User: The target is a DUF3757 domain-containing protein from Paludibacterium sp., possibly just one domain of it.

Target sequence: MVKVKIAWLTASLLTVMTPAWAGSSAHCPAIRDIKVRGMLYSARVDGGGKWLGIADAGSRGRVKTFDRAIIYPTEQPTGKAGDTRRLEDMPARFGKCSYNLEHGSVDLRFKPATQPVVFVSPRATASWQKETGAFDFRYFQCRQADPTACLFVYTD

Starting minibinder: MTDEEKEWVQEYKKRMRQALNDFLDKVFDNPDGDVSEDDLRKRARKSYSSKNPLPPNPSPELRARLDEIDREFDSILEDIVEVL

A model of the two together, with the target as the first chain:
């Protein structure tokens, strides 16, 4: 009688899915990692990236929940006259990571350790969705309960 | 303080927050800055002061409250520079 042990050791392999390209990745900071000093909200990341935001007028208090992340493609493919490029293939600029406070909200800006960088438009995935804003401007939004699920990529 | 003075304080804080956000926009939108952080700090303070003048002849209580806001601006500006 032979026991097959194939179901083994696979793989809870904890391989972090680093990008195959020579880029960097980041995510919106976890709520526990956000420091509060008066109206200033900040977080640091390993490797020297920084998050900063000033609470809006009337906004204050501890960070309660994550709202969303936004990334803007730098170009808007028309789908006309030989422009067959996809929105998710455009370079991007970072928008924001938004959080709800005890009162009001704050938007955090991301500053990479080394600049300039080019952000990559997120692929349309469960984490990131295409949205249409003013003047038919299309962009990407990530509305997850966990801000660290809003992963994004950039190159230095 | 009177209701008018309380309203002045609220608007003064609002203008302080706007000045801090304008400074963050310049710092994050000017990554190859020919302008040093010290020069950005000086510009932020100058812009803040010009947009947020004191009222004429403020009561001692109003003046003290506005001075606290000015100190808060300076403290937050320095905290931002330290993070950068």
């Amino acid at each position: 009688m032979v026991k097959v042990k194939i179901a083994w050791l696979t793989a809870s392999l904890l391989t972090v899915m680093t990008p195959a390209w020579a880029g960097s990745s980041a995510h919106c900071p976890a709520i526990r990692d956000i420091k509060v000093r008066g109206m200033l909200y900040s977080a640091r990341v390993d490797g020297g990236g920084k998050w900063l935001g000033i609470a809006d007028a009337g906004s204050r208090g501890r960070v309660k929940t994550f709202d969303r992340a936004i990334i803007y493609p730098t170009e808007q493919p028309t789908g006309k006259a030989g422009d067959t490029r996809r929105l998710e293939d455009m370079p991007a600029r970072f928008g924001k990571c938004s959080y709800n406070l005890e009162h009001g909200s704050v938007d955090l800006r991301f500053k990479p350790a080394t600049q300039p960088v080019v952000f990559v438009s997120p692929r349309a995935t469960a984490s990131w969705q295409k949205e249409t804003g003013a003047f038919d401007f299309r962009y990407f939004q990530c509305r997850q309960a966990d801000p660290t699920a809003c992963l994004f990529v950039y190159t230095d | 303080m009177t209701d008018e003075e309380k309203e002045w304080v609220q608007e003064y804080k609002k203008r302080m927050r706007q000045a801090l956000n304008d400074f963050l926009d310049k710092v994050f939108d000017n990554p190859d800055g020919d302008v040093s952080e010290d020069d950005l700090r000086k510009r932020a303070r100058k812009s803040y002061s010009s947009k947020n003048p004191l009222p004429p002849n403020p009561s001692p209580e109003l003046r003290a409250r506005l001075d606290e806001i000015d100190r808060e601006f300076d403290s937050i500006l320095e905290d931002i520079v330290e993070v950068l």

How does the binder sit?

Advisor: Its first and third helices lie against the target's strands and loops. From helix 1, M16 and R17 meet target M39, L20 and L24 cover target I54, D25 forms a salt bridge with target R109, and F28 rests between target L52 and K111. From helix 3, I76, D79, I80 and V83 meet target M39, R37, L40 and L52. All structures and outcomes here are computational predictions, assessed at the interface rather than measured.

User: Does N21V/L24Y/D79Q loosen the binder's hold?

Advisor: Yes, the predicted hold is reduced. L24 originally lies against target G53, I54 and R109, N21 grazes the last two, and D79 pairs with target R37. The mutant cannot be placed reliably, so its contacts are unknown. Tyrosine may be too bulky, but three simultaneous mutations leave the cause open.

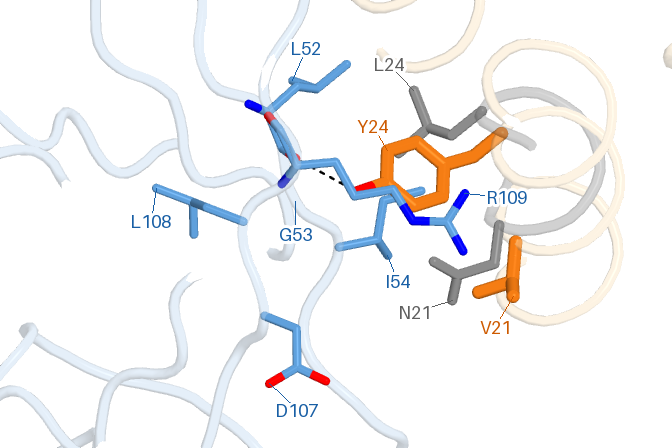
L24Y and N21V near target G53, I54 and R109, with old side chains gray, new ones orange and target residues blue. Only one of the repeated predictions is pictured each time, with dashes for its possible hydrogen bonds; a bond that most other predictions lack is treated as absent in the text.

User: Is L20P/D25E/F28Y predicted to strengthen or weaken binding?

Advisor: It is predicted to weaken it greatly, and again the binder's placement is uncertain. The original residues contact target I54, R109 and the L52–K111 patch, respectively. Proline lacks the backbone hydrogen a helix needs, making L20P a plausible but unproven cause.

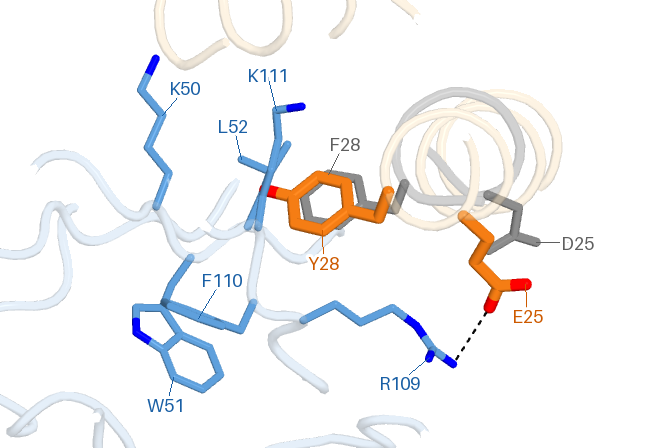
F28Y and D25E near target L52, R109, F110 and K111.

User: Does K13E/R17T push affinity up or down?

Advisor: Up, in the prediction, making this the best design so far. R17 touches target M39 and A57 and hydrogen-bonds to the A55 backbone, whereas T17 settles against target D56. E13 brushes target A57, where K13 has no lasting contact. These contacts do not clearly explain the gain.

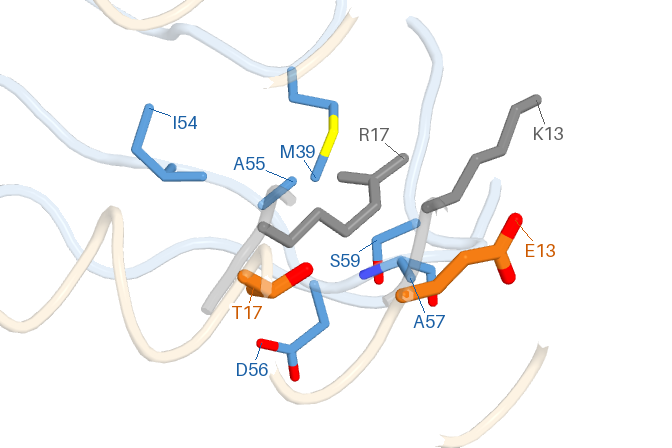
R17T and K13E beside target M39, A55, D56 and A57.

User: What does adding F28I do to affinity?

Advisor: It raises predicted affinity, and the mutation is kept. Isoleucine retains contact with target R109 and K111 but gives up L52 and F110, while binder N21 loses a hydrogen bond to R109. A compact hydrophobic group may fit the carbon stems of those long side chains better than a ring does.

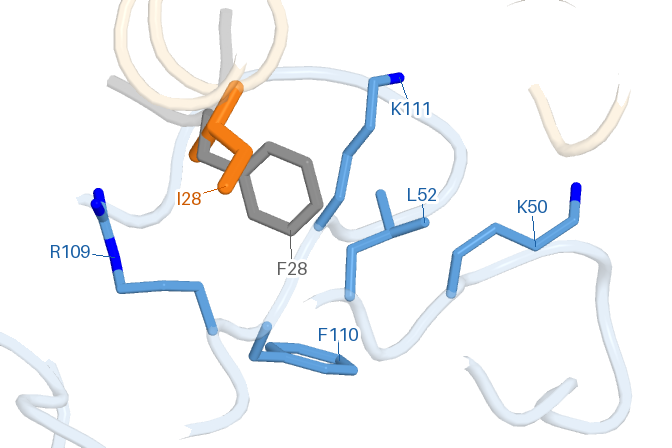
F28I near target L52, R109, F110 and K111.

User: Which way does binding move with L84I?

Advisor: Neither way appreciably, as modelled, so L84 stays. Both isomers touch target K111 from the binder's tip, and isoleucine's added contact with target L52 brings no evident benefit.

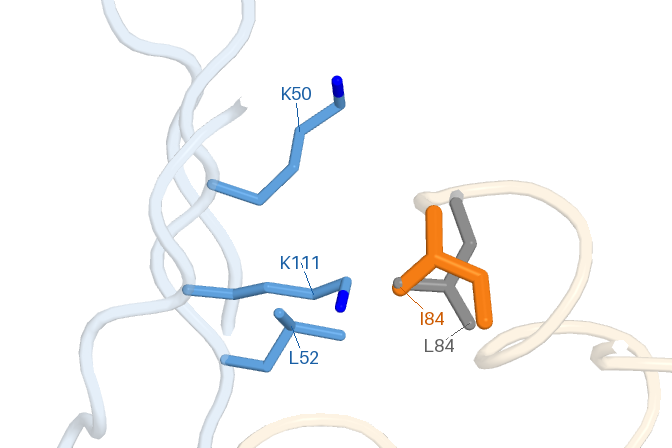
L84I near target L52 and K111.

User: Does P31V/E72Q/D79Q weaken the hold?

Advisor: No, the predicted hold is about the same, and the mutant is set aside. Q79 still lies against target R37 but loses the salt bridge, suggesting that this charge pair is dispensable here. V31 only skims target Q115 and P116, where proline rests on Q115. Position 72 grazes target M39 either way.

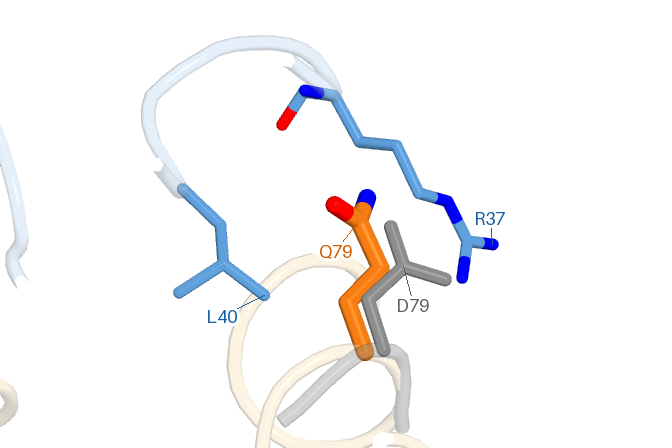
D79Q beside target R37 and L40.

User: Should L24H strengthen or weaken binding?

Advisor: It is predicted to weaken it sharply, so leucine stays. L24 covers target L52, G53 and I54; histidine leaves G53 and reaches R109. Helix 3 contacts shift too, with binder E82 losing its salt bridge to target R37. A polar ring probably suits this hydrophobic patch poorly.

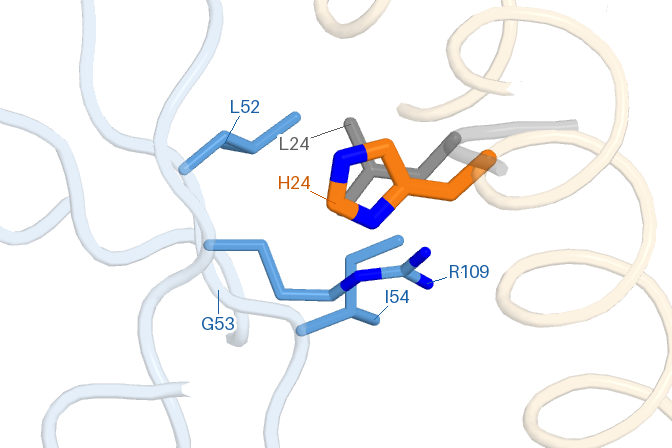
L24H over target L52, G53, I54 and R109.

User: Does P31T send affinity up or down?

Advisor: Neither direction, the prediction suggests, and P31 remains. This binder loop residue trades contact with target Q115 for P116, consistent with a tolerant edge of the interface.

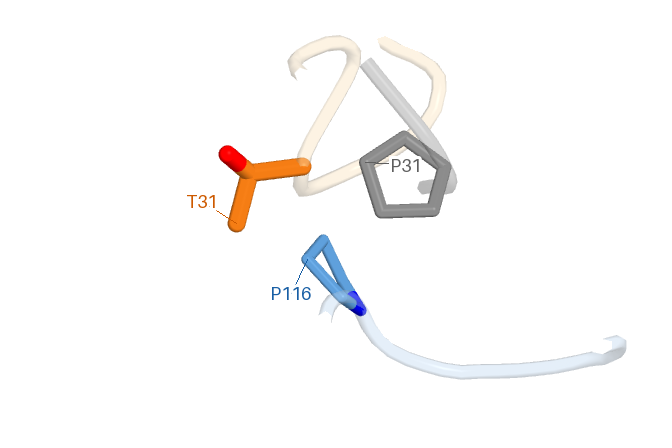
P31T beside target P116, with the old binder overlaid on the new pose.

User: How does N21D/L24A affect affinity?

Advisor: It reduces predicted affinity greatly and is dropped. D21 gains a salt bridge with target R109, replacing asparagine's faint contacts with I54 and D56. Alanine, however, hardly reaches target L52 and leaves G53 and I54, and binder V83 also loses L52. The lost hydrophobic cover probably outweighs the new charge pair, though the mutations are not separated.

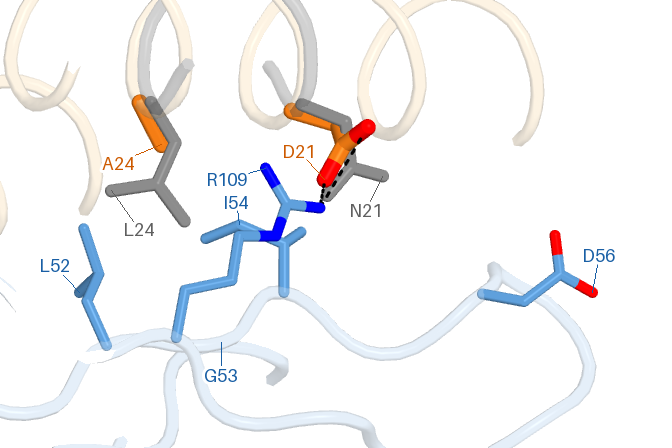
L24A and N21D near target L52, I54, D56 and R109.

User: In which direction does L24Q move binding?

Advisor: Steeply downward in the prediction, so L24 stays. Glutamine touches target L52 and I54 and even hydrogen-bonds to the L52 backbone, but loses G53. Binder I80 also moves from target L40 to L52. Together, the replacements at 24 suggest that both leucine's shape and its nonpolar character matter.

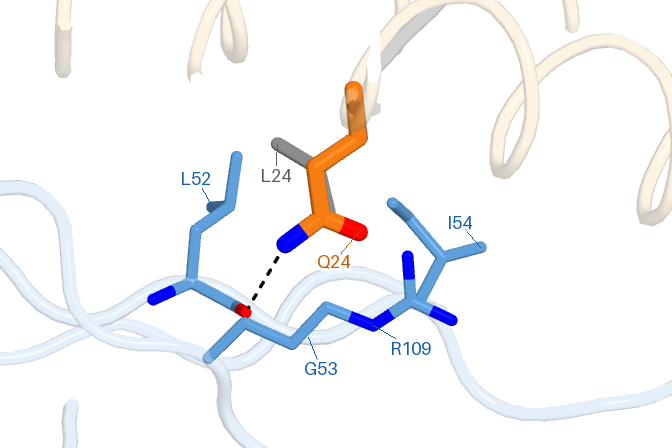
L24Q against target L52, G53 and I54.

User: Does D25T/D32E reduce the binder's grip?

Advisor: No, the modelled grip is essentially unaffected, and neither mutation is kept. Threonine replaces the salt bridge to target R109 with a hydrogen bond, which may be an adequate substitute. E32 loses aspartate's glancing contact with target Q115.

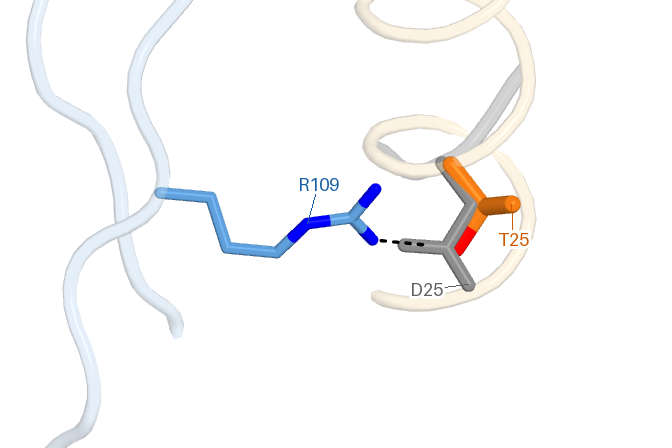
D25T beside target R109.

User: Would T17R/V83A/L84I strengthen or weaken binding?

Advisor: Neither; predicted binding stays about level, and the best design so far stands. The restored arginine keeps threonine's contacts with target M39 and D56, adding A57 and hydrogen bonds to the A55 and D56 backbone. A83 loses valine's backbone hydrogen bond to target K50 and only brushes L52, while I84 keeps target K111. Gains and losses may cancel, or each may matter little.

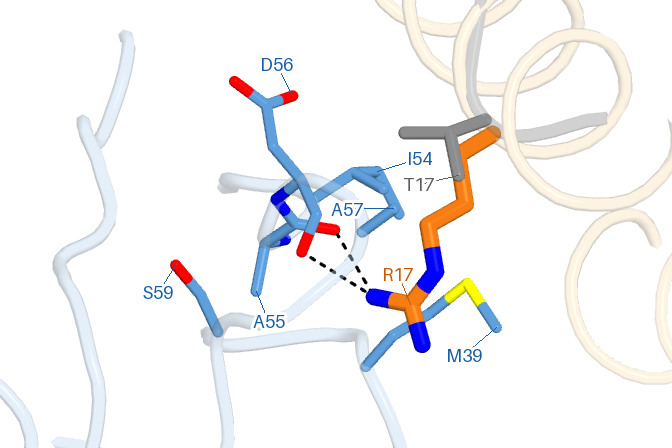
T17R beside target M39, A55, D56 and A57.

User: Does N21K/Y48F shift affinity up or down?

Advisor: Up, as computed, and it becomes the best design so far. Where asparagine just grazes target I54 and D56, lysine lies against both and forms a salt bridge with D56. Its carbon stem and positive tip suit a hydrophobic residue near an acid. Position 48, in helix 2, has no consistent target contact before or after, so K21 is the likelier contributor, though an indirect effect of F48 is possible.

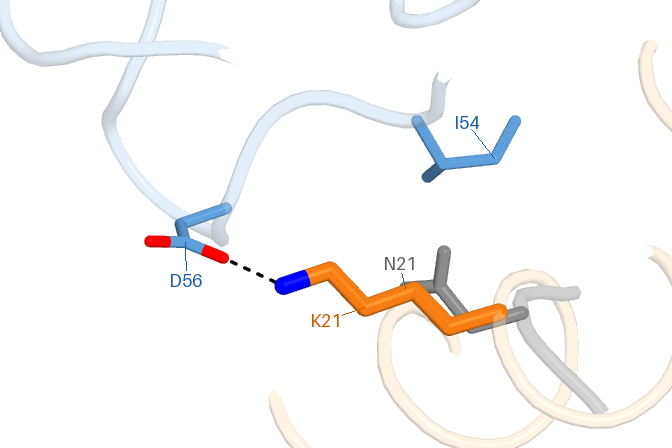
N21K beside target I54 and D56.

User: What happens to affinity with K14E/L20Y?

Advisor: Predicted affinity falls heavily, so both are discarded. Position 14 skims target A57 either way. L20 rests on target I54, while tyrosine also extends to M39, and binder M16 loses its own contact there. The larger ring may be crowding out its neighbour.

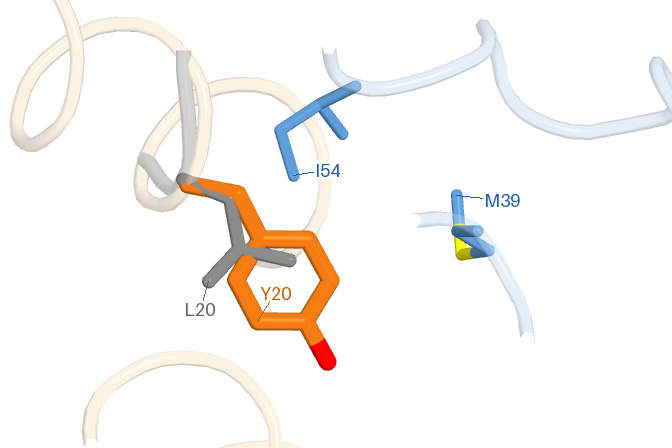
L20Y against target M39 and I54.

User: Which way does binding go with K14D alone?

Advisor: There is no clear predicted change, and K14 stays. Aspartate, like lysine, only brushes target A57. This tolerance of an acid points toward L20Y as the cause of the previous drop.

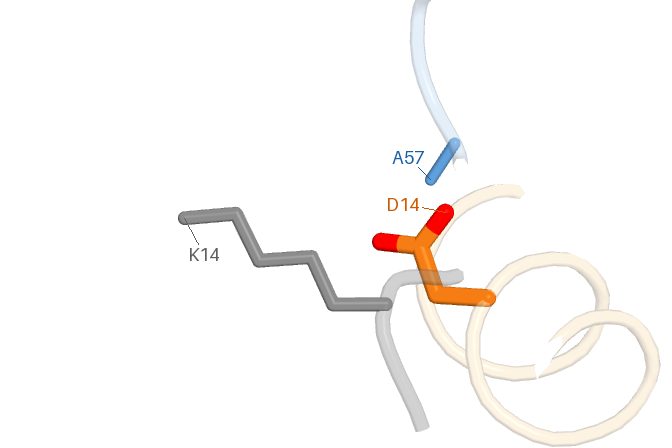
K14D near target A57.

User: Does I76T/E78K/V83A loosen the hold?

Advisor: No, the predicted hold becomes firmer, giving a new best design so far. T76 only grazes target M39 and I54, where isoleucine rests on M39. A83 trades valine's contacts with target S42 and L52 for light ones with L40, K50 and L52. Position 78 has no stable target contact in either form. Binder E72 now settles on target M39 and I80 on I54, although K21 and L84 lose some contact. Smaller side chains may let helix 3 seat better, but no single mutation can be credited.

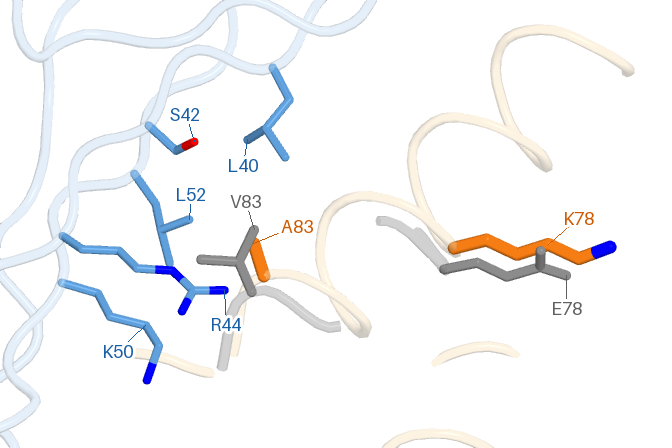
V83A and E78K, with target L40, S42, R44, K50 and L52.

User: Is L20F/D79E expected to strengthen or weaken binding?

Advisor: It is expected to weaken it greatly, and is not kept. Phenylalanine touches target M39 and I54, as leucine now does, but binder M16 and E72 both lose M39. E79 stays against target R37 without the salt bridge. Since the earlier D79Q combination tolerates losing that bridge, crowding at position 20 seems the likelier cause.

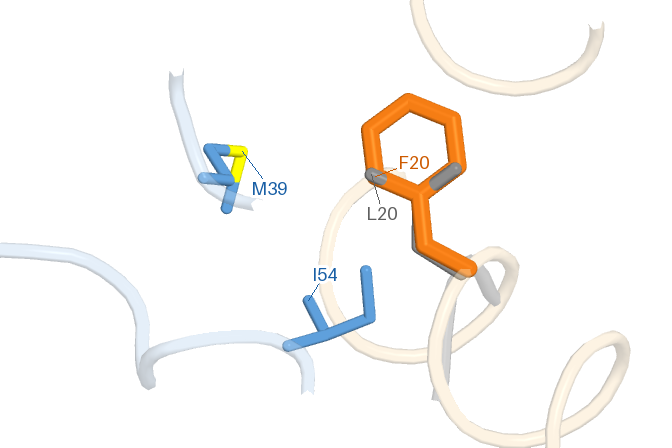
L20F against target M39 and I54.

User: Which design is best overall?

Advisor: The one carrying K13E/R17T/N21K/F28I/Y48F/I76T/E78K/V83A. It is predicted to bind far better than the starting design, with a confidently modelled interface.

Final sequence: MTDEEKEWVQEYEKRMTQALKDFLDKVIDNPDGDVSEDDLRKRARKSFSSKNPLPPNPSPELRARLDEIDREFDSTLKDIVEAL

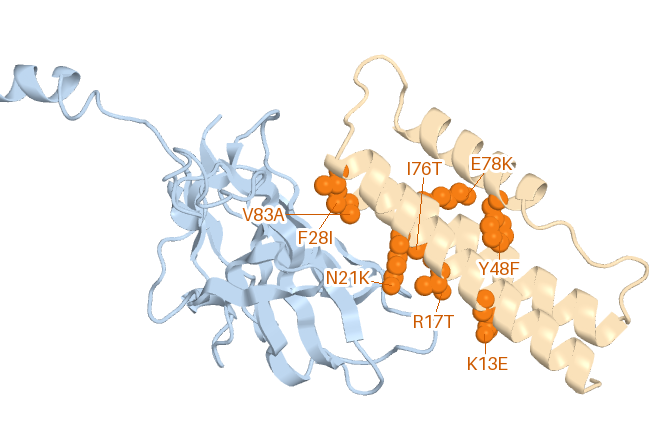
The final complex, with the target pale blue, the binder pale orange and side chains that differ from the start shown as orange spheres.

User: What does this target want from a binder?

Advisor: The predictions favor a hydrophobic centre with leucines at binder positions 20 and 24, covering target M39, L52, G53 and I54. M16 and I80 extend that cover over target M39 and L40. At 28, they prefer isoleucine to phenylalanine against target R109 and K111.

Around this centre, the best design pairs binder K21 with target D56, D25 and D29 with target R109, and D79 with target R37, though neutral polar residues appear tolerable at 25 and 79. It also has smaller side chains at 17, 76 and 83, each introduced alongside other mutations. Positions 14, 31 and 84 accept the single replacements tried.

The predictions argue against proline or aromatic rings at 20, and against polar, aromatic or very small residues at 24, even when the mutant gains a hydrogen bond or salt bridge.